Target, a bacterial short-chain dehydrogenase/reductase (SDR): MRKALPLLNDGASVILTASTAADNGQEAFGTYAASKAAIRSFARTWSNELKGRGIRVNAVSPGGVETPGLTDIFGGEEALAAVKDHVAATVAKGRIGRPEEVAATVAFLASEQSSYIVGANIHVDGGQNQI

Starting minibinder, 77 residues: MNEEEFARMAFRAARVLEPIRGPEMTMILVYRDKSGRVRVIDVRIVARRRGSRVVIRVTSNDPYVERMVRRLVRERL

Backbone model:
């Protein structure tokens, strides 16, 4: 039976993937938005429960970001292209986000550089929900 | 935090996803092990509608976490 190994230092970091959908009222996204709001809420409650162990829990909320399998999610190349065009027309950055841009925020939240960020929700959304 | 604790956290999150249907989540744990090495464990849980059923797929870069989360999800779903 595998036993839990104690960590030698404080500063474990848990990063949850929420979504900009949790913080906007986009039509037809109610079930998805509700699930992502629940995940965002776990960042708060688990941070509070784990604070005595030096464990931080934060959420990252991506907007429109290109990921593997996105074609399958939207049902084809034509549908994906339409989504990309919509994002380009509506977000301040003028384009869909890249997975590396989300990964960079995750890496920051994992590092000691974010040591005072606890229970937060960091939007990586090209401005979608911010302005 | 260790692999077992992380897997149980992922399972708790997955229980919220099942009643809502269609969502996905990723959780990432980053910690420094006893040797001082940084370890990264991820879990991705995807719910897909397949006809009248929801199919739950679990993947992880840690085989123990993957198997444990899959087992917990099957026992409760």
């Amino acid at each position: 039976m595998r036993k839990a190994l104690p960590l030698l230092n404080d500063g474990a970091s848990v990063i949850l993937t929420a979504s900009t959908a949790a913080d906007n009222g986009q039509e037809a996204f109610g079930t998805y938005a509700a699930s992502k709001a629940a995940i965002r809420s776990f960042a708060r409650t688990w941070s509070n429960e784990l604070k005595g162990r030096g464990i931080r829990v934060n959420a990252v909320s991506p907007g429109g970001v290109e990921t593997p399998g996105l074609t399958d999610i939207f049902g084809g190349e034509e549908a994906l292209a339409a989504v990309k065009d919509h994002v380009a027309a509506t977000v301040a950055k003028g384009r869909i986000g890249r997975p590396e841009e989300v990964a960079a925020t995750v890496a920051f939240l994992a590092s000691e550089q974010s040591s005072y960020i606890v229970g937060a929700n960091i939007h990586v959304d090209g401005g979608q929900n911010q302005i | 935090m260790n692999e077992e604790e992380f897997a149980r956290m992922a399972f708790r999150a997955a229980r919220v996803l099942e009643p809502i249907r269609g969502p996905e989540m990723t959780m990432i744990l980053v910690y420094r092990d006893k040797s001082g090495r940084v370890r990264v464990i991820d879990v991705r849980i995807v719910a897909r509608r397949r006809g009248s059923r929801v199919v739950i797929r679990v993947t992880s870069n840690d085989p123990y976490v993957e198997r444990m989360v899959r087992r917990l999800v099957r026992e409760r779903l």

The site combines a target strand, Ser13 to Thr17, with a neighbouring helical face bearing target Ile39, Phe42, Trp46 and Leu50. The binder's first strand pairs with the target strand through backbone hydrogen bonds, while its first helix lies along the helical face.

All structures, and all gains, losses and neutral effects, are computational estimates rather than measurements. Each design is compared with its parent, the best design so far. Residues belong to the binder unless assigned to the target.

## Design 1: Met25Thr/Ile28Leu

Owing to Met25Thr/Ile28Leu, the complex is predicted to weaken greatly. In the parent's first strand, Met25 contacts target Ile39 and Ile28 pairs with target Ile15. The variant cannot be placed reliably, so its contacts are unknown, although a short, polar threonine may cover the target's Ile39 poorly.

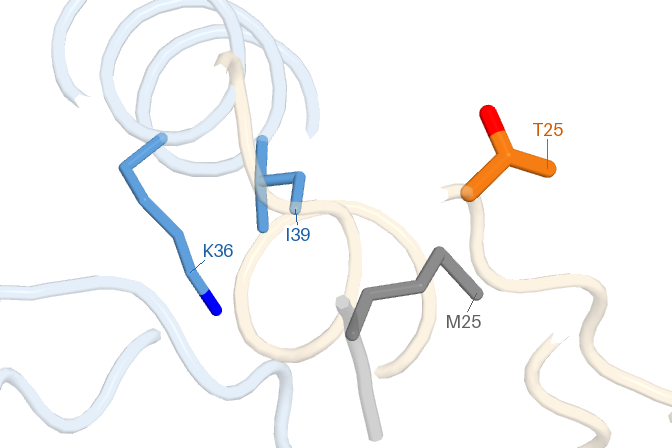
Met25Thr, overlaid on the parent's pose near target Lys36 and Ile39, with the old side chain gray, the new one orange and target residues blue. Here and below, any dashes link polar atoms that lie close in one sampled model; the text counts only contacts that most of the models share.

## Design 2: Tyr64Ser

Tyr64Ser renders the binder far less potent in the prediction. Tyr64, in the second helix, has no persistent target contact, and the variant's placement is uncertain. Contacts do not explain the loss; the aromatic ring may support the binder's own fold.

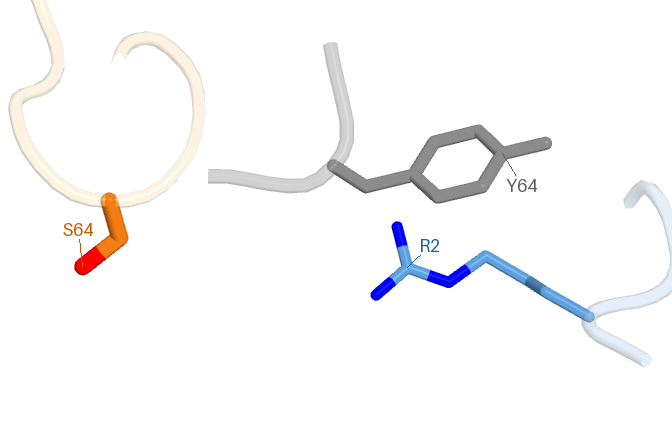
Tyr64Ser, overlaid on the parent's pose, with target Arg2.

## Design 3: Thr26Met

The Thr26Met variant, modelled with the target, seemingly binds about as well as the parent. This strand position keeps its backbone pairing with target Thr17 but loses a further hydrogen bond to it, and Ile20 leaves target Thr31. The threonine side chain appears dispensable, but the parent is retained.

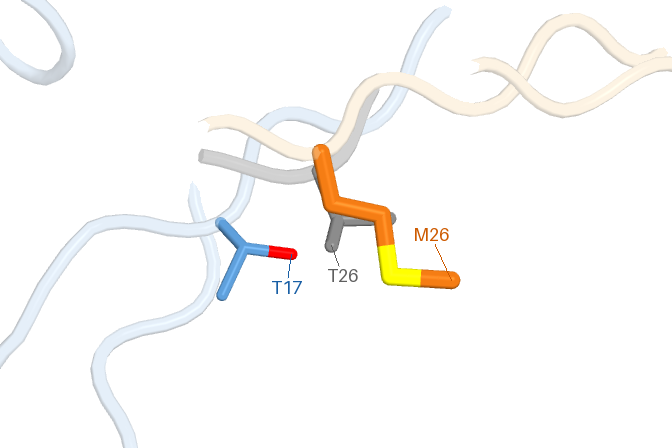
Thr26Met beside target Thr17.

## Design 4: Ile20Leu/Thr26Ser

For Ile20Leu/Thr26Ser, the predicted outcome is a gain of affinity. At the end of the first helix, Leu20 exchanges target Thr31 for Ala34 and keeps target Ser35, while Ser26 preserves the strand pairing. Ala13 gains target Trp46 and Arg21 gains target Thr31, though Val16, Glu24 and Met25 lose contacts. Leucine may fit this surface better, but its effect is not isolated. Both mutations are carried forward.

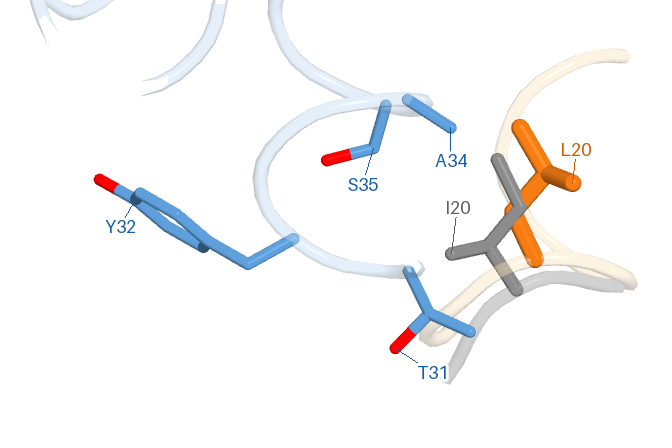
Ile20Leu with target Thr31, Tyr32, Ala34 and Ser35.

## Design 5: Met9Ile

What Met9Ile does to predicted binding is weaken it sharply. Met9, in the first helix, spans target Trp46 and Leu50. Isoleucine reaches only the tryptophan, and the binder changes position. A long, flexible side chain probably suits this hydrophobic patch better than a branched one.

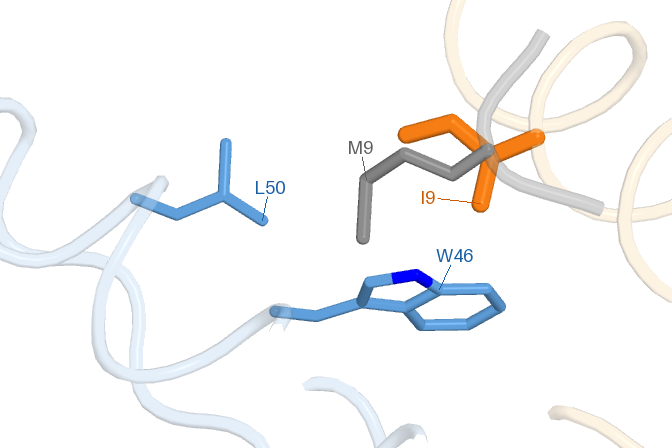
Met9Ile with target Trp46 and Leu50.

## Design 6: Pro19Arg

Owing to Pro19Arg, the modelled complex strengthens greatly. Neither residue engages the target consistently, so the effect is probably indirect, perhaps relief of proline's strain on the first helix. Nearby, Pro23 gains target Tyr32 and Glu24 hydrogen-bonds to target Lys36. Met9 trades target Leu50 for Val14, and Ala13 and Leu17 lose contacts. This design becomes the parent.

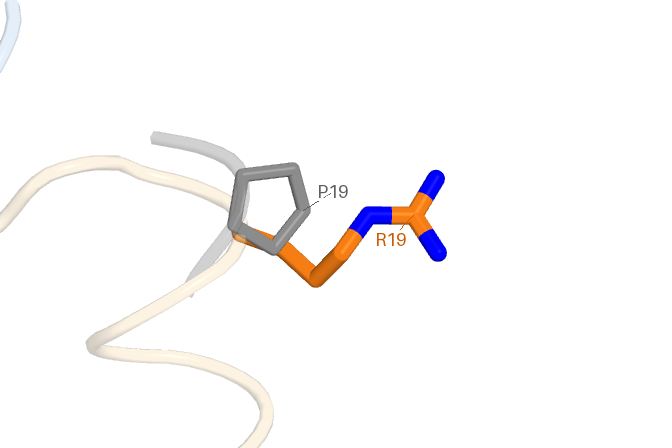
Pro19Arg, with no target residue near enough to draw.

## Design 7: Asn2Ser/Pro23Gly/Val38Thr

Asn2Ser/Pro23Gly/Val38Thr renders the binder more potent, as computed. In the loop before the first strand, Pro23 rests against target Tyr32, whereas glycine only grazes that region. Positions 2 and 38 make no lasting target contact. Arg12 gains a salt bridge to target Glu49, Met1 reaches target Leu50 and Leu20 meets target Ala34, while some other contacts lapse. A more flexible loop may let the helix settle, although the mutations are not separated. All three are kept.

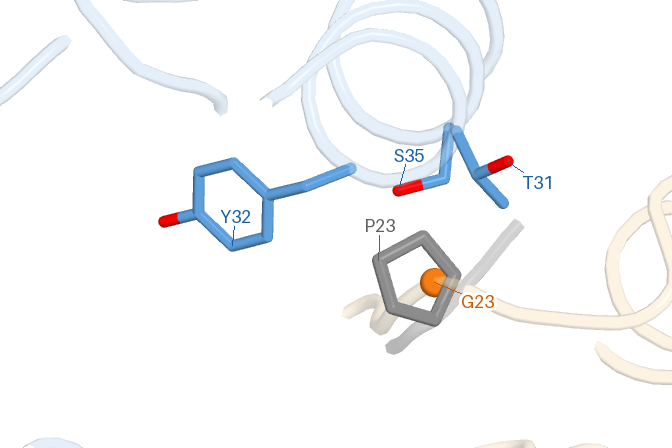
Pro23Gly near target Thr31, Tyr32 and Ser35, with the old binder overlaid on the new pose.

## Design 8: Met9Leu/Leu20Ser/Glu24Trp

The Met9Leu/Leu20Ser/Glu24Trp variant, modelled in complex, is seemingly a weaker binder. Leu9 misses target Leu50, Ser20 gives up leucine's packing against target Ala34 and Ser35, and Trp24, at the start of the strand, cannot form glutamate's salt bridge to target Lys36. Any of these losses could contribute.

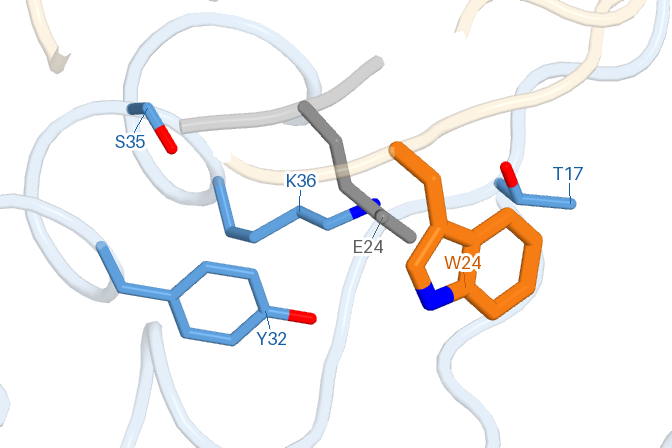
Glu24Trp with target Thr17, Tyr32, Ser35 and Lys36.

## Design 9: Ser26Ala/Leu29His

For Ser26Ala/Leu29His, a loss of affinity is predicted. Ala26 maintains the backbone pairing, and His29 meets target Val14 more fully than leucine does, while Met1 loses target Leu50. The contacts offer no clear cause, though placing a polar ring against valine may be costly.

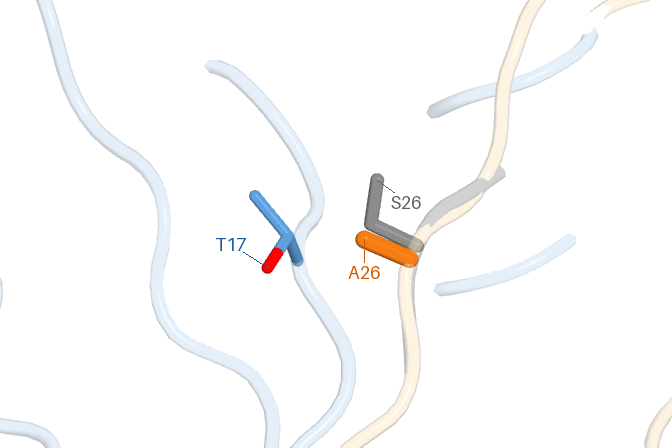
Ser26Ala beside target Thr17.

## Design 10: Arg12Gln/Ala13Leu

What Arg12Gln/Ala13Leu does to computed binding is leave it about as it is. In the first helix, Gln12 retains target Trp46 but loses the salt bridge to target Glu49. Leu13 reaches target Ile39, Phe42 and Trp46, where alanine only brushes the phenylalanine. Glu24 also loses its salt bridge. Added hydrophobic contact may offset the lost charge pairs, and neither mutation is kept.

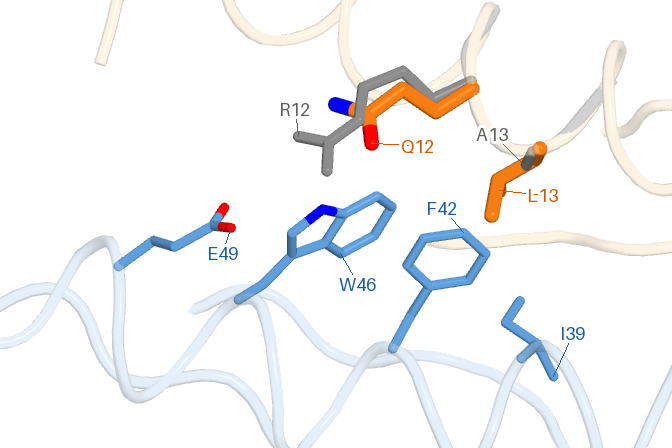
Arg12Gln/Ala13Leu with target Ile39, Phe42, Trp46 and Glu49.

## Design 11: Met9Ile/Val16Tyr

Owing to Met9Ile/Val16Tyr, the complex is expected to weaken greatly. Ile9 again misses target Leu50. Further along the helix, Tyr16 keeps target Phe42 and adds target Ala38, but the binder moves and Glu24 turns toward target Ser19. Met9Ile alone is similarly damaging in design 5, so tyrosine need not be responsible.

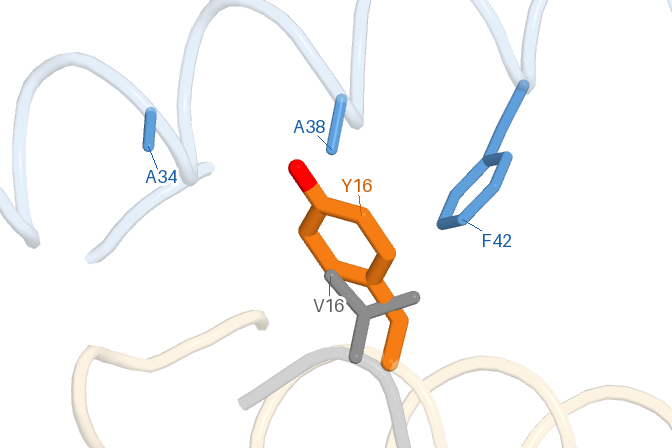
Val16Tyr with target Ala34, Ala38 and Phe42.

## Design 12: Arg21Ser/Met27Asn

Arg21Ser/Met27Asn renders the modelled binder much less potent. Loop residue 21 loses only a glancing contact with target Thr31. Met27 bridges Leu16 on the target's strand and Trp46 on its helix, whereas asparagine reaches only the leucine. Losing this hydrophobic bridge is a plausible cause, though it is not tested alone.

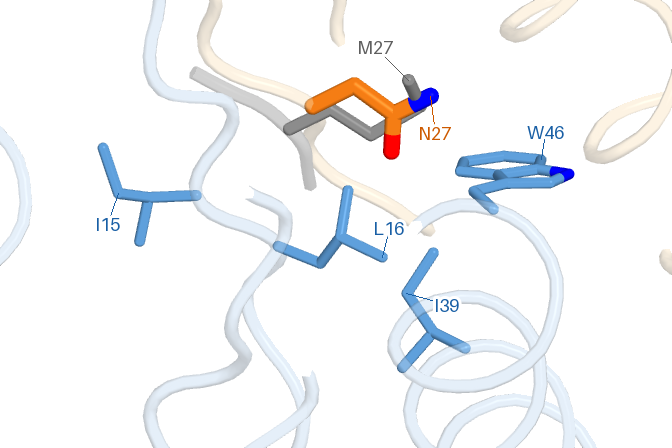
Met27Asn with target Ile15, Leu16, Ile39 and Trp46.

## Design 13: Ile28Leu

The Ile28Leu variant, as modelled, is seemingly no different as a binder. Leucine keeps the backbone hydrogen bond to target Ile15 and adds packing against it. This tolerance points to Met25Thr as the liability in design 1, albeit on a different parent. Ile28 is retained.

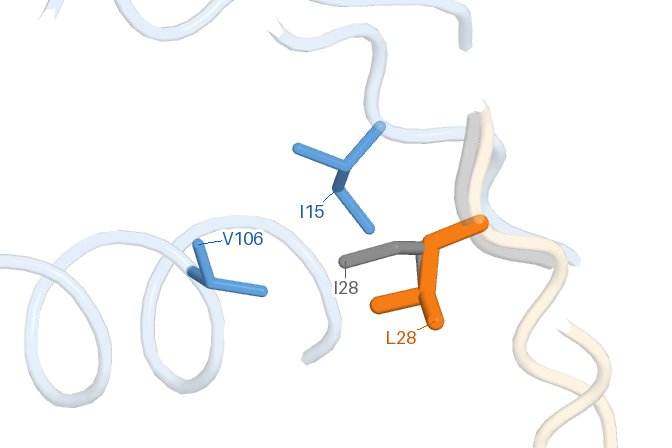
Ile28Leu with target Ile15 and Val106.

## Design 14: Leu20Lys/Glu24His

For Leu20Lys/Glu24His, the prediction is reduced affinity. Lys20 only skims target Ala34. His24 gains target Ala18 and Ser19 as the binder repositions, but lacks the salt bridge to target Lys36. As in design 8, the nonpolar contact and the charge pair disappear together, so either may matter.

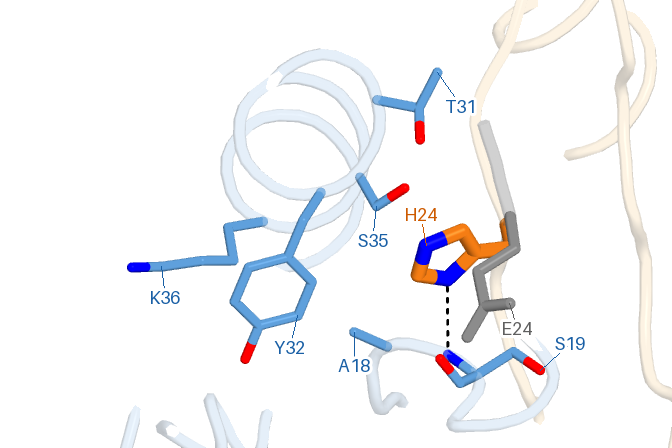
Glu24His with target Ala18, Ser19, Thr31, Tyr32, Ser35 and Lys36.

## Design 15: Met27Trp/Arg44Val

What Met27Trp/Arg44Val does to predicted binding is weaken it. Trp27 keeps target Leu16 and Trp46 and adds target Val14, while position 44, in the second strand, loses a marginal contact with target Ile73. Met1 and Tyr31 exchange earlier partners for target Leu8, suggesting that the bulky ring disturbs the surrounding fit.

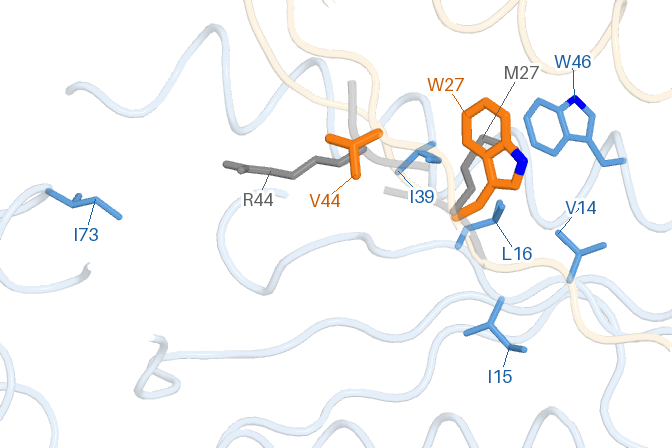
Met27Trp/Arg44Val with target residues including Val14, Leu16, Trp46 and Ile73.

## Design 16: Ile28Trp/Tyr31Phe

Owing to Ile28Trp/Tyr31Phe, the computed complex weakens. Trp28 stays paired and spreads over target Ile15, Thr17 and Val106, and Phe31 retains tyrosine's contact with target Ala12. However, Glu24 and Met25 lose contacts with target Ser35. The added bulk may displace the start of the strand, although the missing hydroxyl could also count.

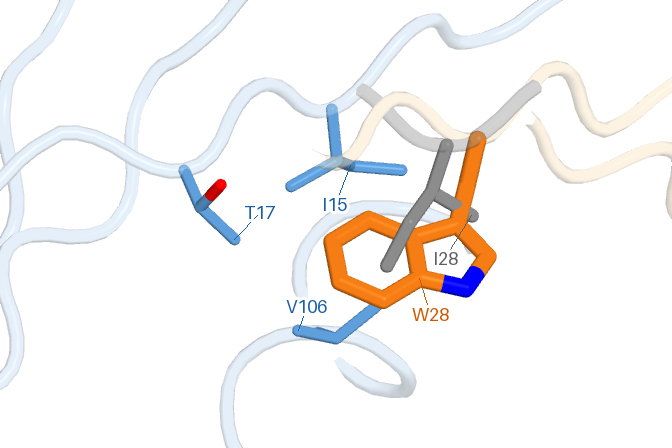
Ile28Trp with target Ile15, Thr17 and Val106.

## Design 17: Arg12Val/Ala13Leu/Leu29Lys

Arg12Val/Ala13Leu/Leu29Lys is predicted to render the binder less potent. Val12 and Leu13 both contact target Phe42 and Trp46, but the salt bridge to target Glu49 disappears, Lys29 lies against target Val14, and the binder sits differently. Because design 10 tolerates Leu13 without that bridge, valine in the helix or lysine at a nonpolar surface is the likelier cause.

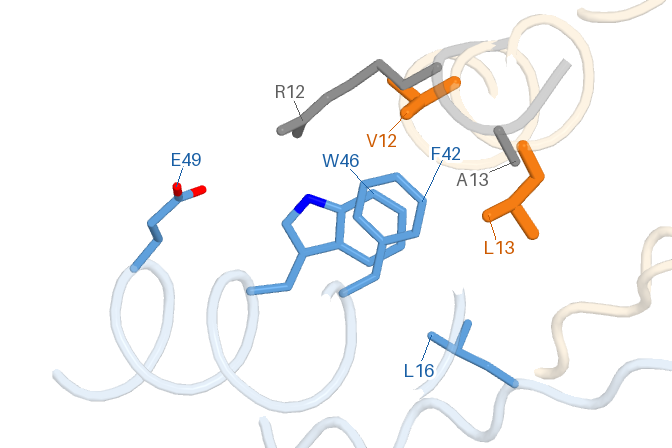
Arg12Val/Ala13Leu with target Leu16, Phe42, Trp46 and Glu49.

## Design 18: Arg44Trp

The Arg44Trp variant, modelled with the target, appears to bind much like the parent. Arginine scarcely reaches target Ile73 and tryptophan finds no stable partner, consistent with a peripheral position. The mutation is not kept.

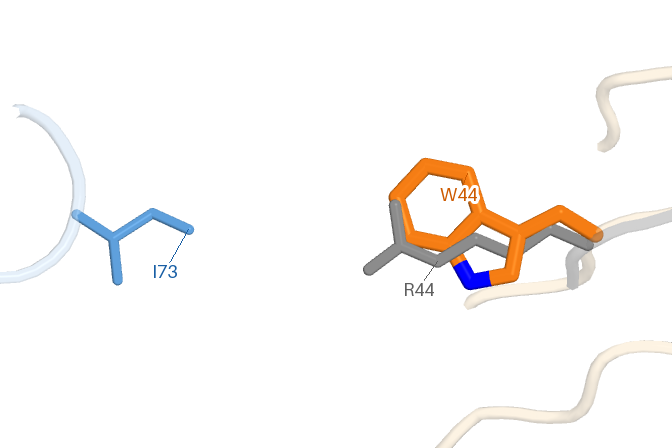
Arg44Trp with target Ile73.

## Final design and site preferences

The best design is design 7, which carries Asn2Ser/Pro19Arg/Ile20Leu/Pro23Gly/Thr26Ser/Val38Thr. Its interface is modelled with confidence, and it is predicted to bind far better than the starting design.

Final sequence: MSEEEFARMAFRAARVLERLRGGEMSMILVYRDKSGRTRVIDVRIVARRRGSRVVIRVTSNDPYVERMVRRLVRERL

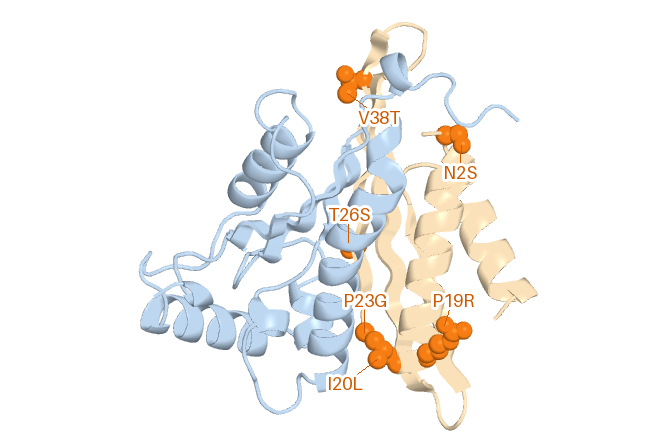
The final complex, with the target pale blue, the binder pale orange and side chains that differ from the start as orange spheres.

The predictions favor a binder strand whose residues 26, 28 and 30 pair with target Thr17, Ile15 and Ser13, with some side-chain freedom at 26 and 28. They favor long, flexible, nonpolar side chains over the target's hydrophobic face: Met9 on target Trp46 and Leu50, Met25 on target Ile39, and Met27 between target Leu16 and Trp46. Around this core, the preferred design places Val16 on target Phe42, Leu20 on target Ala34 and Ser35, and Glu5, Arg12 and Glu24 opposite target Arg53, Glu49 and Lys36, although added packing may substitute for the last two charge pairs.

The clearest changes to avoid are isoleucine at 9, proline at 19 and serine at 64, the last two despite lying outside the direct interface. Combined mutations also argue, less firmly, against polar residues at 20, 25, 27 and 29 and against tryptophan at 27 or 28, where extra contacts do not bring higher predicted affinity.